# Side-chain recognition between a minibinder and FabG

The target was FabG from Latilactobacillus, the 3-oxoacyl-[acyl-carrier-protein] reductase of fatty acid synthesis. Its site consisted mostly of loops, together with a helical stretch near the C-terminus.

Target sequence: MKTALVTGSDKGLGFELVKNLSQNGWQVILGVRNLERGNQAISQLTSLGLTNLSLVQLDLMDEVSIKAAAVEIEQNHTQLSLLINNAGIPGKEYVGYETPIEDLKATMQVNFFGTYLLINQLTGLLHQNQGTIVNITVPTNANHLWNPLAYKTSKGAQNVMTTSLGISFEQQAQNILIYAIHPGIMSTDLNNNVTGPFVHSAEVVGKKIIQTILNKKHRSGDFVEIYHQIPDNALVRMLAKRFGPQD

Starting sequence of the 94-residue minibinder: SKERLRKHVKNAERLLKEIKEMSDEEFAELVESGAIYALIHYFLEYGRHLFNSLEGDEDPEVIRLKERFREVMIAVIEAVFERREEYLERKARQ

The predicted pose of the binder on its target:
Amino acid sequence: MKTALVTGSDKGLGFELVKNLSQNGWQVILGVRNLERGNQAISQLTSLGLTNLSLVQLDLMDEVSIKAAAVEIEQNHTQLSLLINNAGIPGKEYVGYETPIEDLKATMQVNFFGTYLLINQLTGLLHQNQGTIVNITVPTNANHLWNPLAYKTSKGAQNVMTTSLGISFEQQAQNILIYAIHPGIMSTDLNNNVTGPFVHSAEVVGKKIIQTILNKKHRSGDFVEIYHQIPDNALVRMLAKRFGPQD
Amino acid sequence: SKERLRKHVKNAERLLKEIKEMSDEEFAELVESGAIYALIHYFLEYGRHLFNSLEGDEDPEVIRLKERFREVMIAVIEAVFERREEYLERKARQ
């Protein structure tokens, strides 16, 4: 049975990715920082009749946690063939050049260094299983309306890592496909999960991501937009003056 | 960050008013350029950064600002939906 690991999967998009993979016949490992919330997520999925689920404690801030999770997966989930790196943190709000170094370090640790270490630790297993790595990311080009330094920098590093590792896997004859997906705008608690023309539920987005992963051909280093590219045209630049972050 | 959240809420309220009051031509420009998508993305993502920076803050003003932001963004999304439906109907007649 094909096995997937989804990080950050106790809620939101990660939860919906797990649900959709399980509905498509995958065994799915929930990689979560908080085991109590992970168990609650499994309980919810089990109530829907989904039983091919396991849980691993995985804290991307903690190298010991990452290595321990990888050992457990190598011992107990030898059929791992899909890794979805969905876990991430947005960082805190700051004017770019005022970003405290500790916020940048924490954001880089979760979104980049921890994610890389997890990939590094699972490369052998993914190679054996002709595996795929999918990094959930964002567009990293600067945008006059939306330019959070820590978040975009960390995801920019992740995007470069995606292309660089894709080259390395090919050059070293590793049977691993790696690419990135941007999920678009999702409804959240910030708008009480109301949806609209450009704002989709995590359920809709999760389903579309899994269909894209399972039903489309991808190349290493691809950056896949699920919905819309976010423009930075003249009108956006004018609107940034009126609505952008102000001190 | 409380001051920035306050300003972001005021900007969201201003956006809501402008979406409801702008001409059909002005709204069509936002749709056709993709700027409306960039605006919604920005308000929600910057809001997320601000909420994250103020996580666990028990200041009554912060609590009120977070609730107001939610209310306004719901209204913004609804207003955009309504105006976009009207835009699509006009486009279909052409």
């Amino acid at each position: 049975m094909k096995t997937a690991l989804v990080t950050g999967s106790d809620k939101g998009l990660g939860f919906e990715l797990v649900k959709n993979l399980s509905q498509n016949g995958w065994q799915v490992i929930l990689g979560v920082r908080n085991l109590e919330r992970g168990n609650q997520a499994i309980s919810q999925l089990t109530s829907l009749g989904l039983t091919n689920l396991s849980l691993v404690q995985l804290d991307l801030m903690d190298e010991v946690s990452i290595k321990a999770a990888a050992v457990e997966i190598e011992q107990n989930h030898t059929q791992l063939s899909l890794l979805i790196n969905n876990a991430g943190i947005p960082g805190k709000e700051y004017v770019g050049y005022e970003t405290p170094i500790e916020d940048l370090k924490a954001t880089m640790q979760v979104n980049f260094f921890g994610t890389y270490l997890l990939i590094n630790q699972l490369t052998g297993l993914l190679h054996q299983n002709q595996g795929t790595i999918v990094n959930i990311t964002v567009p990293t080009n600067a945008n006059h309306l939306w330019n959070p330094l820590a978040y975009k920098t960390s995801k920019g590093a992740q995007n470069v890592m995606t292309t660089s590792l894709g080259i390395s896997f090919e050059q070293q004859a590793q049977n691993i496909l790696i690419y990135a997906i941007h999920p678009g705008i999702m409804s959240t608690d910030l708008n009480n999960n109301v949806t609209g023309p450009f704002v989709h539920s995590a359920e809709v987005v999760g389903k579309k991501i899994i269909q894209t992963i399972l039903n489309k051909k991808h190349r290493s280093g691809d950056f896949v937009e699920i919905y819309h590219q976010i423009p930075d045209n003249a009108l956006v630049r004018m609107l940034a003056k009126r609505f952008g972050p102000q001190d | 960050s409380k001051e920035r959240l306050r300003k972001h809420v005021k900007n969201a309220e201003r956006l809501l008013k402008e979406i409801k009051e702008m001409s059909d031509e002005e709204f069509a420009e936002l749709v056709e350029s993709g700027a409306i998508y960039a605006l919604i993305h920005y308000f929600l993502e910057y809001g997320r950064h601000l909420f994250n920076s103020l996580e666990g803050d028990e200041d009554p003003e912060v609590i009120r600002l977070k609730e107001r932001f939610r209310e306004v963004m719901i209204a913004v999304i609804e207003a955009v939906f309504e105006r976009r439906e009207e835009y699509l109907e006009r486009k279909a007649r052409q």

Binder helix 3 ran through the site, flanked by helix 1 near the target's Phe243 and helix 4 along the target loop from Asp189 to Val199. The structures were modelled rather than measured, so every binding effect drawn from them is a prediction. Each design was compared with its parent, the best sequence up to that point.

## 1. Leu39 to Arg

Leu39, in binder helix 3, lay against the target's Leu145, Leu239 and Phe243. When it became Arg, predicted affinity fell sharply and the parent stayed. The variant could not be placed reliably on the target, probably because this nonpolar patch offered nothing to compensate for burying a charge.

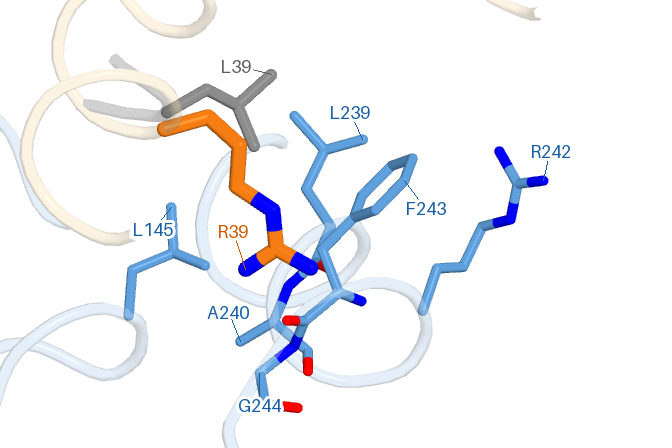
Leu39 (gray) to Arg (orange), overlaid on the parent's pose, with target residues including Leu145, Leu239 and Phe243 in blue. Dashes in these pictures mark polar contacts in a single prediction; the discussion ignores those that don't recur across predictions.

## 2. Ser33 to Val, Ala35 to Val, His41 to Pro

The backbone of binder Ser33, in helix 2, hydrogen-bonded to target Asn233. In helix 3, Ala35 touched target Leu235, and His41 met target Trp146, Ile185 and Ile230. The modelled interface deteriorated severely, and the swaps were dropped. No dependable binding arrangement emerged. Proline may have disrupted the central helix, although its effect was not isolated.

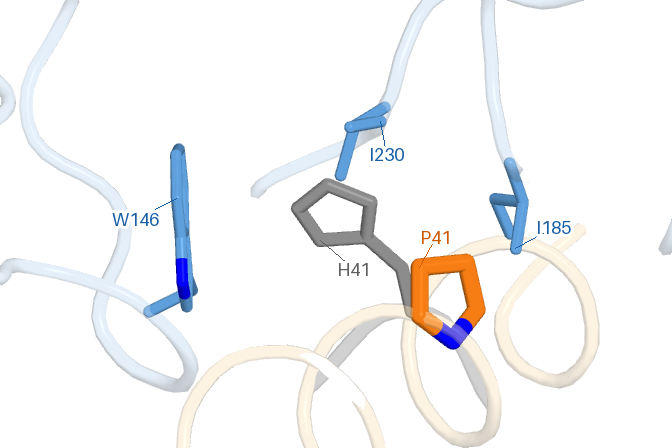
His41 to Pro, overlaid on the parent's pose, with target Trp146, Ile185 and Ile230.

## 3. Arg48 to Leu

Binder Arg48 reached from helix 3 to the target's Pro90 and Leu190. Leucine left predicted affinity about level and was not kept. It touched only Pro90, and binder Tyr37 lost some contacts too, suggesting that neither arginine's charge nor its reach was essential.

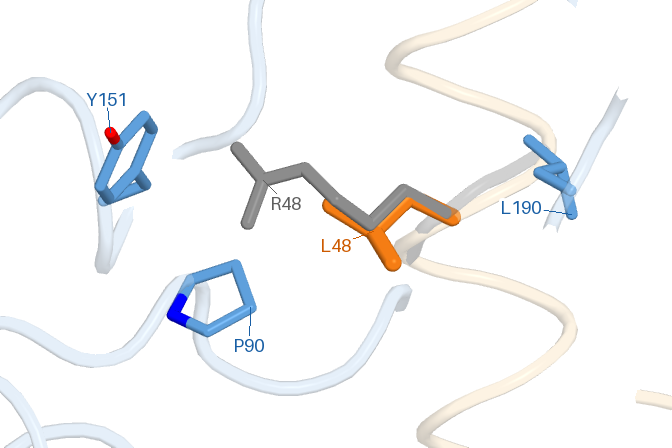
Arg48 to Leu, with target Pro90, Tyr151 and Leu190.

## 4. Ile74 to Ala

On binder helix 4, Ile74 rested against target Asn191, Asn192 and Val194. Predicted affinity rose with alanine, and this design became the parent. Ala74 touched only Val194, but binder Met73 now met target Asn191, and binder Ile77 and Glu78 reached Val194. Although binder Leu44 lost target Val199, the smaller side chain apparently let the helix settle against the loop.

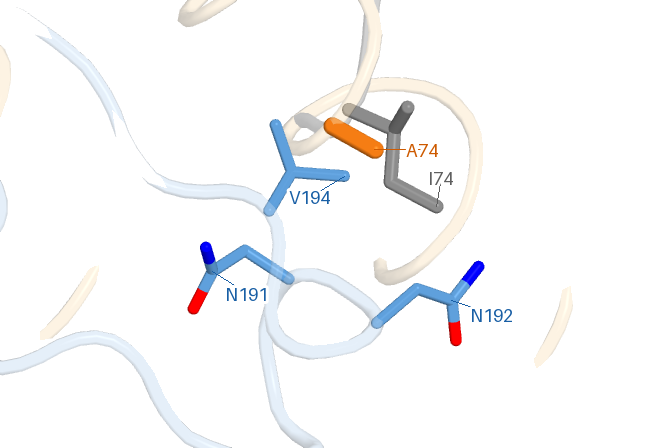
Ile74 to Ala, beside target Asn191, Asn192 and Val194.

## 5. Tyr46 to Lys

Tyr46, in binder helix 3, hydrogen-bonded to target Glu93 and leaned on both it and Pro245. The modelled interface held steady with lysine, so the parent remained. Lys46 touched only Glu93 and formed no salt bridge. General charge attraction may have offset the lost contacts, or they may have mattered little.

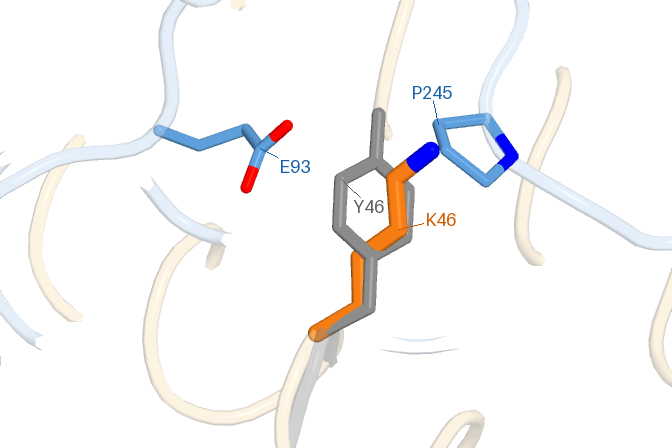
Tyr46 to Lys, with target Glu93 and Pro245.

## 6. His41 to Tyr, Ser53 to Asp, Arg84 to Tyr

In binder helix 3, His41 contacted target Trp146, Ile185 and Ile230, while Ser53 touched target Lys92 and bonded to the Glu93 backbone. Arg84, in helix 4, lay on target Pro197 and Phe198. Together the swaps made no appreciable difference to predicted affinity, and the parent stood. Tyr41 lost Trp146, Asp53 added contact with Glu93, and Tyr84 kept arginine's partners. Binder Arg4 traded its Glu93 salt bridge for a backbone hydrogen bond. Gains and losses may have cancelled.

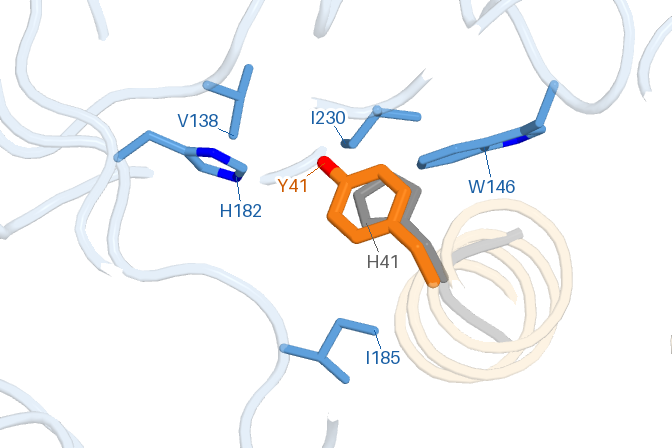
His41 to Tyr, among target residues including Trp146, Ile185 and Ile230.

## 7. Tyr46 to Phe

This swap removed the hydroxyl through which binder Tyr46 bonded to target Glu93. Predicted affinity was essentially unchanged, and tyrosine stayed. Phe46 still touched target Glu93 and Pro245. As with lysine, the hydrogen bond appeared dispensable, perhaps because water could replace it.

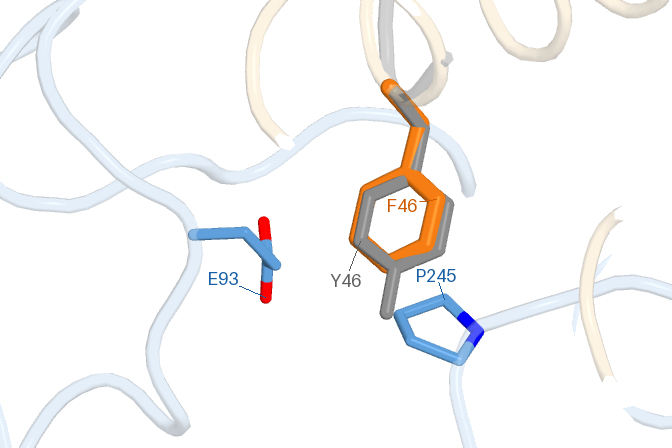
Tyr46 to Phe, with target Glu93 and Pro245.

## 8. Glu45 to Gln

Glu45, in binder helix 3, sat against target Trp146. With glutamine the modelled interface neither improved nor deteriorated, and the parent was retained. The similarly shaped amide kept the contact, which therefore seemed not to depend on charge.

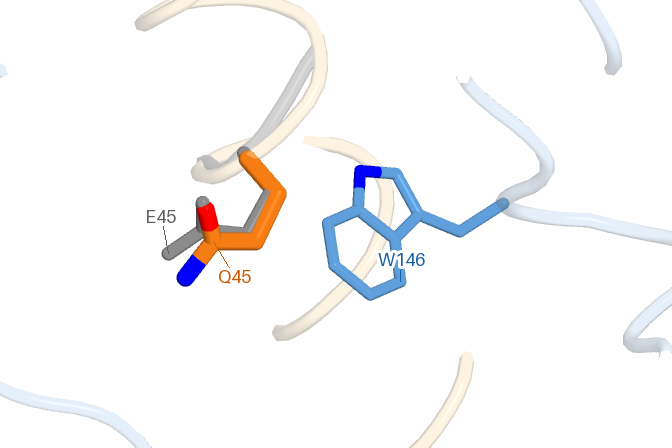
Glu45 to Gln, beside target Trp146.

## 9. Arg84 to Tyr

Binder Arg84, lying on target Pro197 and Phe198, was now swapped alone. The modelled interface improved, and Tyr84 was carried forward. Its partners were the same, although binder Tyr37 lost its bond to the backbone of target His228. An aromatic face probably suited the proline and phenylalanine rings better than a flexible, charged chain did. The accompanying swaps in design 6 had presumably masked this benefit.

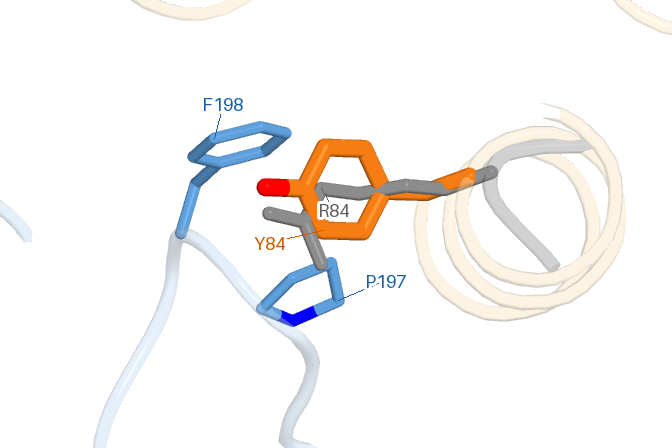
Arg84 to Tyr, with target Pro197 and Phe198.

## 10. Lys7 to Asn

Lys7, in binder helix 1, only grazed the target's terminal Gln246 and Asp247. Predicted affinity scarcely moved with asparagine, leaving the parent in place. Asn7 hydrogen-bonded to the backbone of both residues, but bonds to a potentially mobile chain end may barely repay the cost of ordering it.

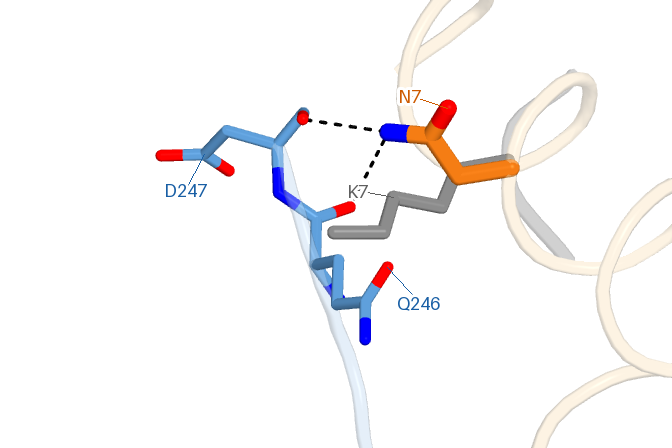
Lys7 to Asn, near target Gln246 and Asp247.

## 11. Ile77 to Thr

From helix 4, binder Ile77 contacted target Asn191, Val194, Thr195 and Val199. Threonine gave a comparable modelled interface and was not adopted. It hydrogen-bonded to Asn191 and kept the other partners, so a polar interaction plausibly made up for the smaller nonpolar surface.

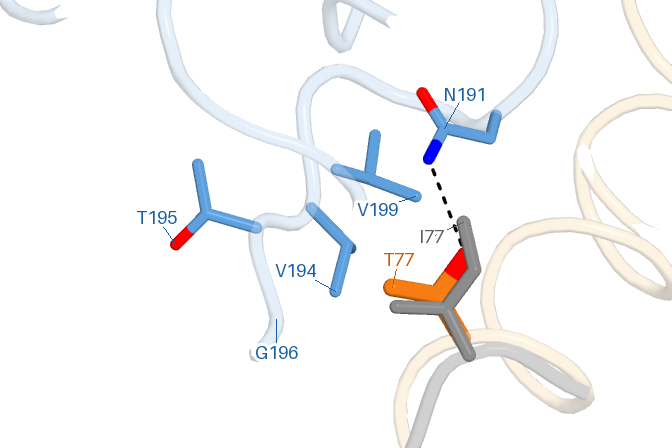
Ile77 to Thr, with target Asn191, Val194, Thr195, Gly196 and Val199.

## 12. Leu15 to Tyr

Leu15, in binder helix 1, touched target Phe243. The swap left predicted affinity much as it was, and leucine remained. Tyr15 met the same ring, suggesting that either an aliphatic or an aromatic surface could serve here.

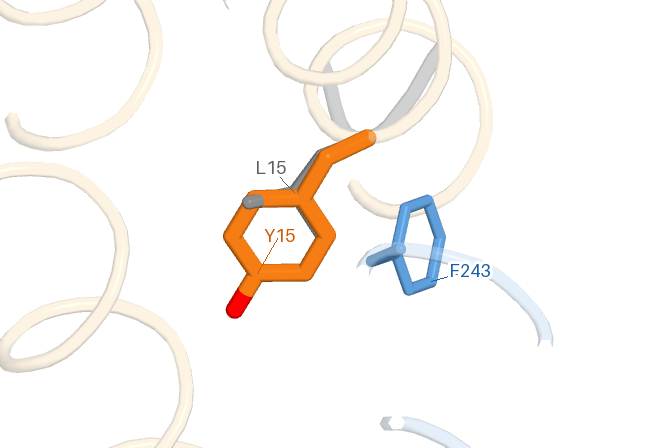
Leu15 to Tyr, beside target Phe243.

## 13. Tyr37 to Ala

Binder Tyr37, in helix 3, spread across target Ile185, Phe198, His228, Gln229 and Ile230. Cutting it back to alanine had little effect on predicted affinity, and the parent was kept. Ala37 merely brushed Ile185, Phe198 and Ile230. The contacts did not explain why so large a loss was tolerated.

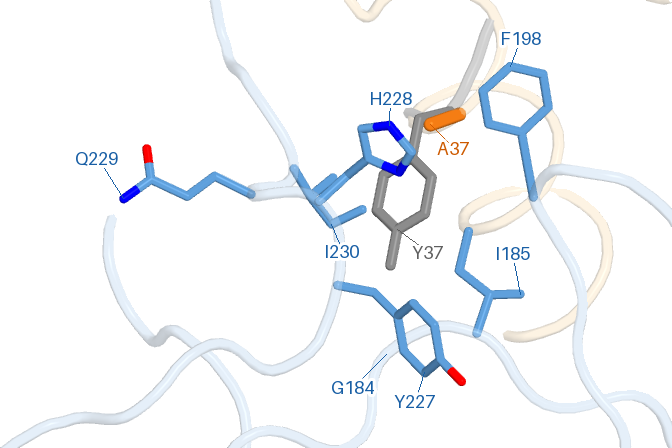
Tyr37 to Ala, among target residues including Ile185, Phe198, His228 and Ile230.

## 14. Arg14 to Ala

Arg14, in binder helix 1, touched target Phe243 and bonded to the backbone of target Arg242, close to that residue's positive charge. The modelled interface was about as good with alanine, and the parent stayed. Only a faint contact with Phe243 survived, but relief of charge repulsion may have balanced the loss.

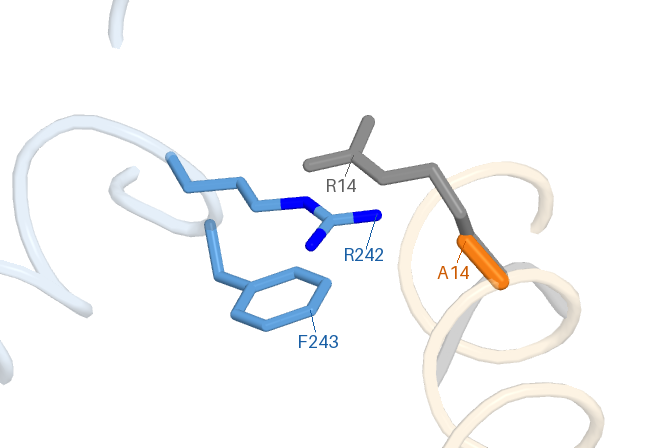
Arg14 to Ala, with target Arg242 and Phe243.

## 15. Arg14 to Lys, Ala38 to Leu, Arg70 to Glu

Binder Arg14 engaged target Arg242 and Phe243, and Ala38, in helix 3, sat against target Pro231. Arg70, in helix 4, touched target Asp189 and Leu190 and bonded to the former's backbone. Predicted affinity fell steeply, and all three swaps were discarded.

Lys14 kept only the bond to Arg242, Leu38 additionally reached target Leu239, and Glu70 retained only Leu190. Binder helix 2 lost its contacts with target Asn233 and Leu235. Leucine may have wedged that region apart, or glutamate may have repelled Asp189, but neither was tested alone. Arg70's hydrogen bond had also vanished in designs 11, 13 and 14, making its loss an unlikely sole cause.

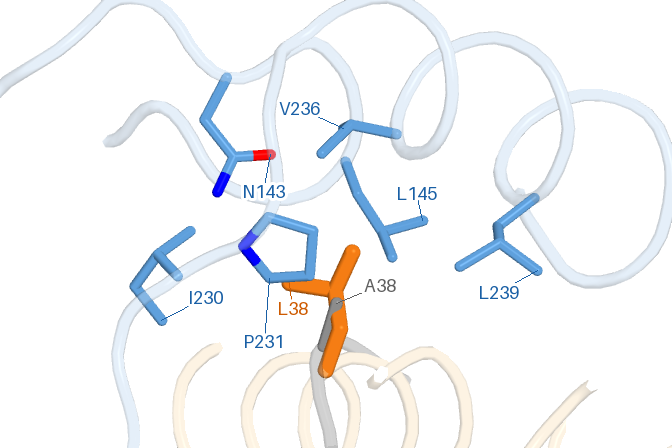
Ala38 to Leu, among target residues including Pro231, Val236 and Leu239.

## 16. Glu3 to Arg, Lys7 to Asn, Ile40 to Leu

In binder helix 1, Glu3 had no lasting target contact, and Lys7 skimmed target Gln246 and Asp247. Ile40, in helix 3, touched target Ile185 and Phe198. The combination raised predicted affinity and became the parent.

Arg3 met Asp247, Asn7 bonded to the Gln246 backbone, and Leu40 kept only Phe198. Binder Leu44 regained target Val199, and binder His49 hydrogen-bonded to target Trp146. Charge reversal near the acidic terminus or a better seating of helix 3 could have helped. Asn7 alone had been neutral, and no single swap could be credited.

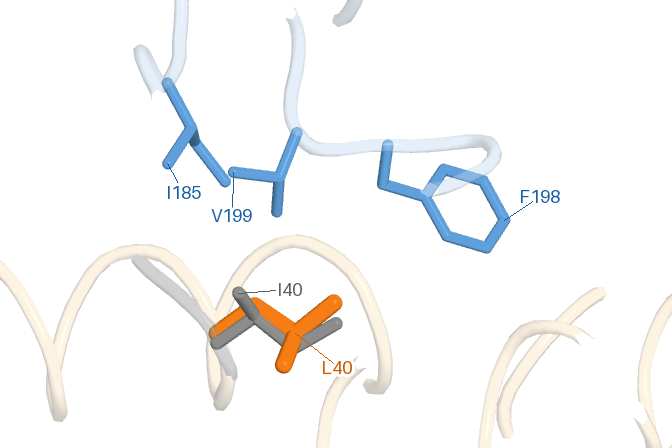
Ile40 to Leu, with target Ile185, Phe198 and Val199.

## 17. Leu40 to Tyr

The binder's new Leu40 rested on target Phe198. With tyrosine the modelled interface deteriorated, so leucine was retained. Tyr40 touched both Phe198 and Val199 of the target, while binder Leu44 lost Val199 and binder His49 lost its bond to target Trp146. The larger ring probably displaced its neighbour and shifted the helix.

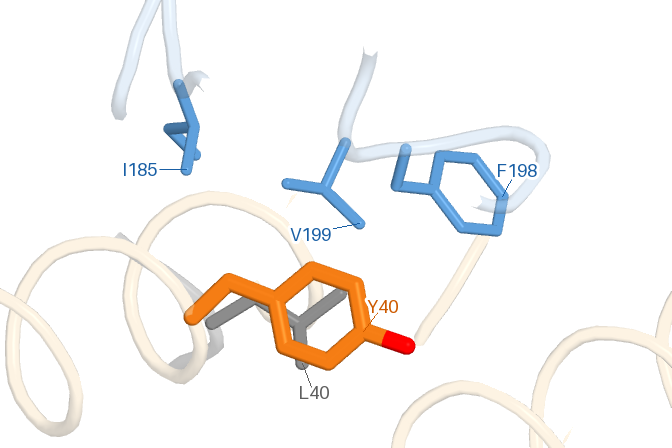
Leu40 to Tyr, with target Ile185, Phe198 and Val199.

## The resulting binder and its site

Design 16 was the best overall, with predicted affinity far above the start and a confidently modelled interface. It carried Glu3 to Arg, Lys7 to Asn, Ile40 to Leu, Ile74 to Ala and Arg84 to Tyr.

Final sequence: SKRRLRNHVKNAERLLKEIKEMSDEEFAELVESGAIYALLHYFLEYGRHLFNSLEGDEDPEVIRLKERFREVMAAVIEAVFERYEEYLERKARQ

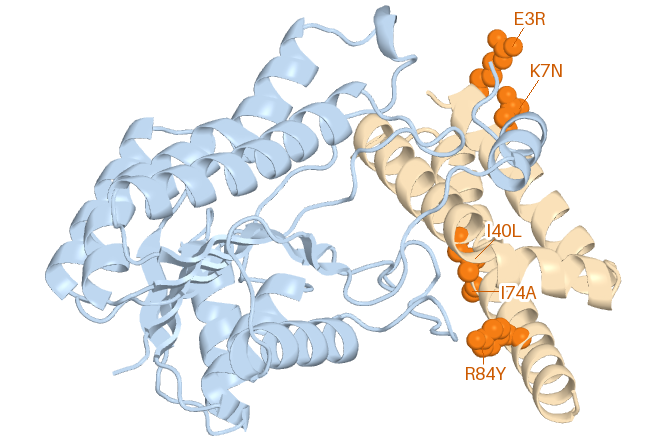
The final complex, with the target pale blue, the binder pale orange and side chains differing from the start as orange spheres.

The predictions favored a central helix presenting nonpolar and aromatic side chains, notably binder Leu39 against target Leu145 and Leu239. Binder His41, Tyr42 and His49 made broad contacts around target Trp146, although their individual contributions were not isolated. On helix 4, the clearest preferences were a small residue at 74, facing target Val194, and an aromatic one at 84, facing target Pro197 and Phe198. Binder Arg3, Asn7 and Leu40 were favored as a set.

Binder positions 14, 15, 37, 45, 46, 48 and 77 tolerated the single swaps tried, and gaining or losing a hydrogen bond often changed little. The predictions disfavored arginine at 39 and tyrosine at 40 and, less certainly because they came with other swaps, proline at 41, bulk at 38 and an acid at 70. Overall, they favored an unbroken central helix, an uncharged partner for the nonpolar patch, and side chains sized to let their neighbours reach the target.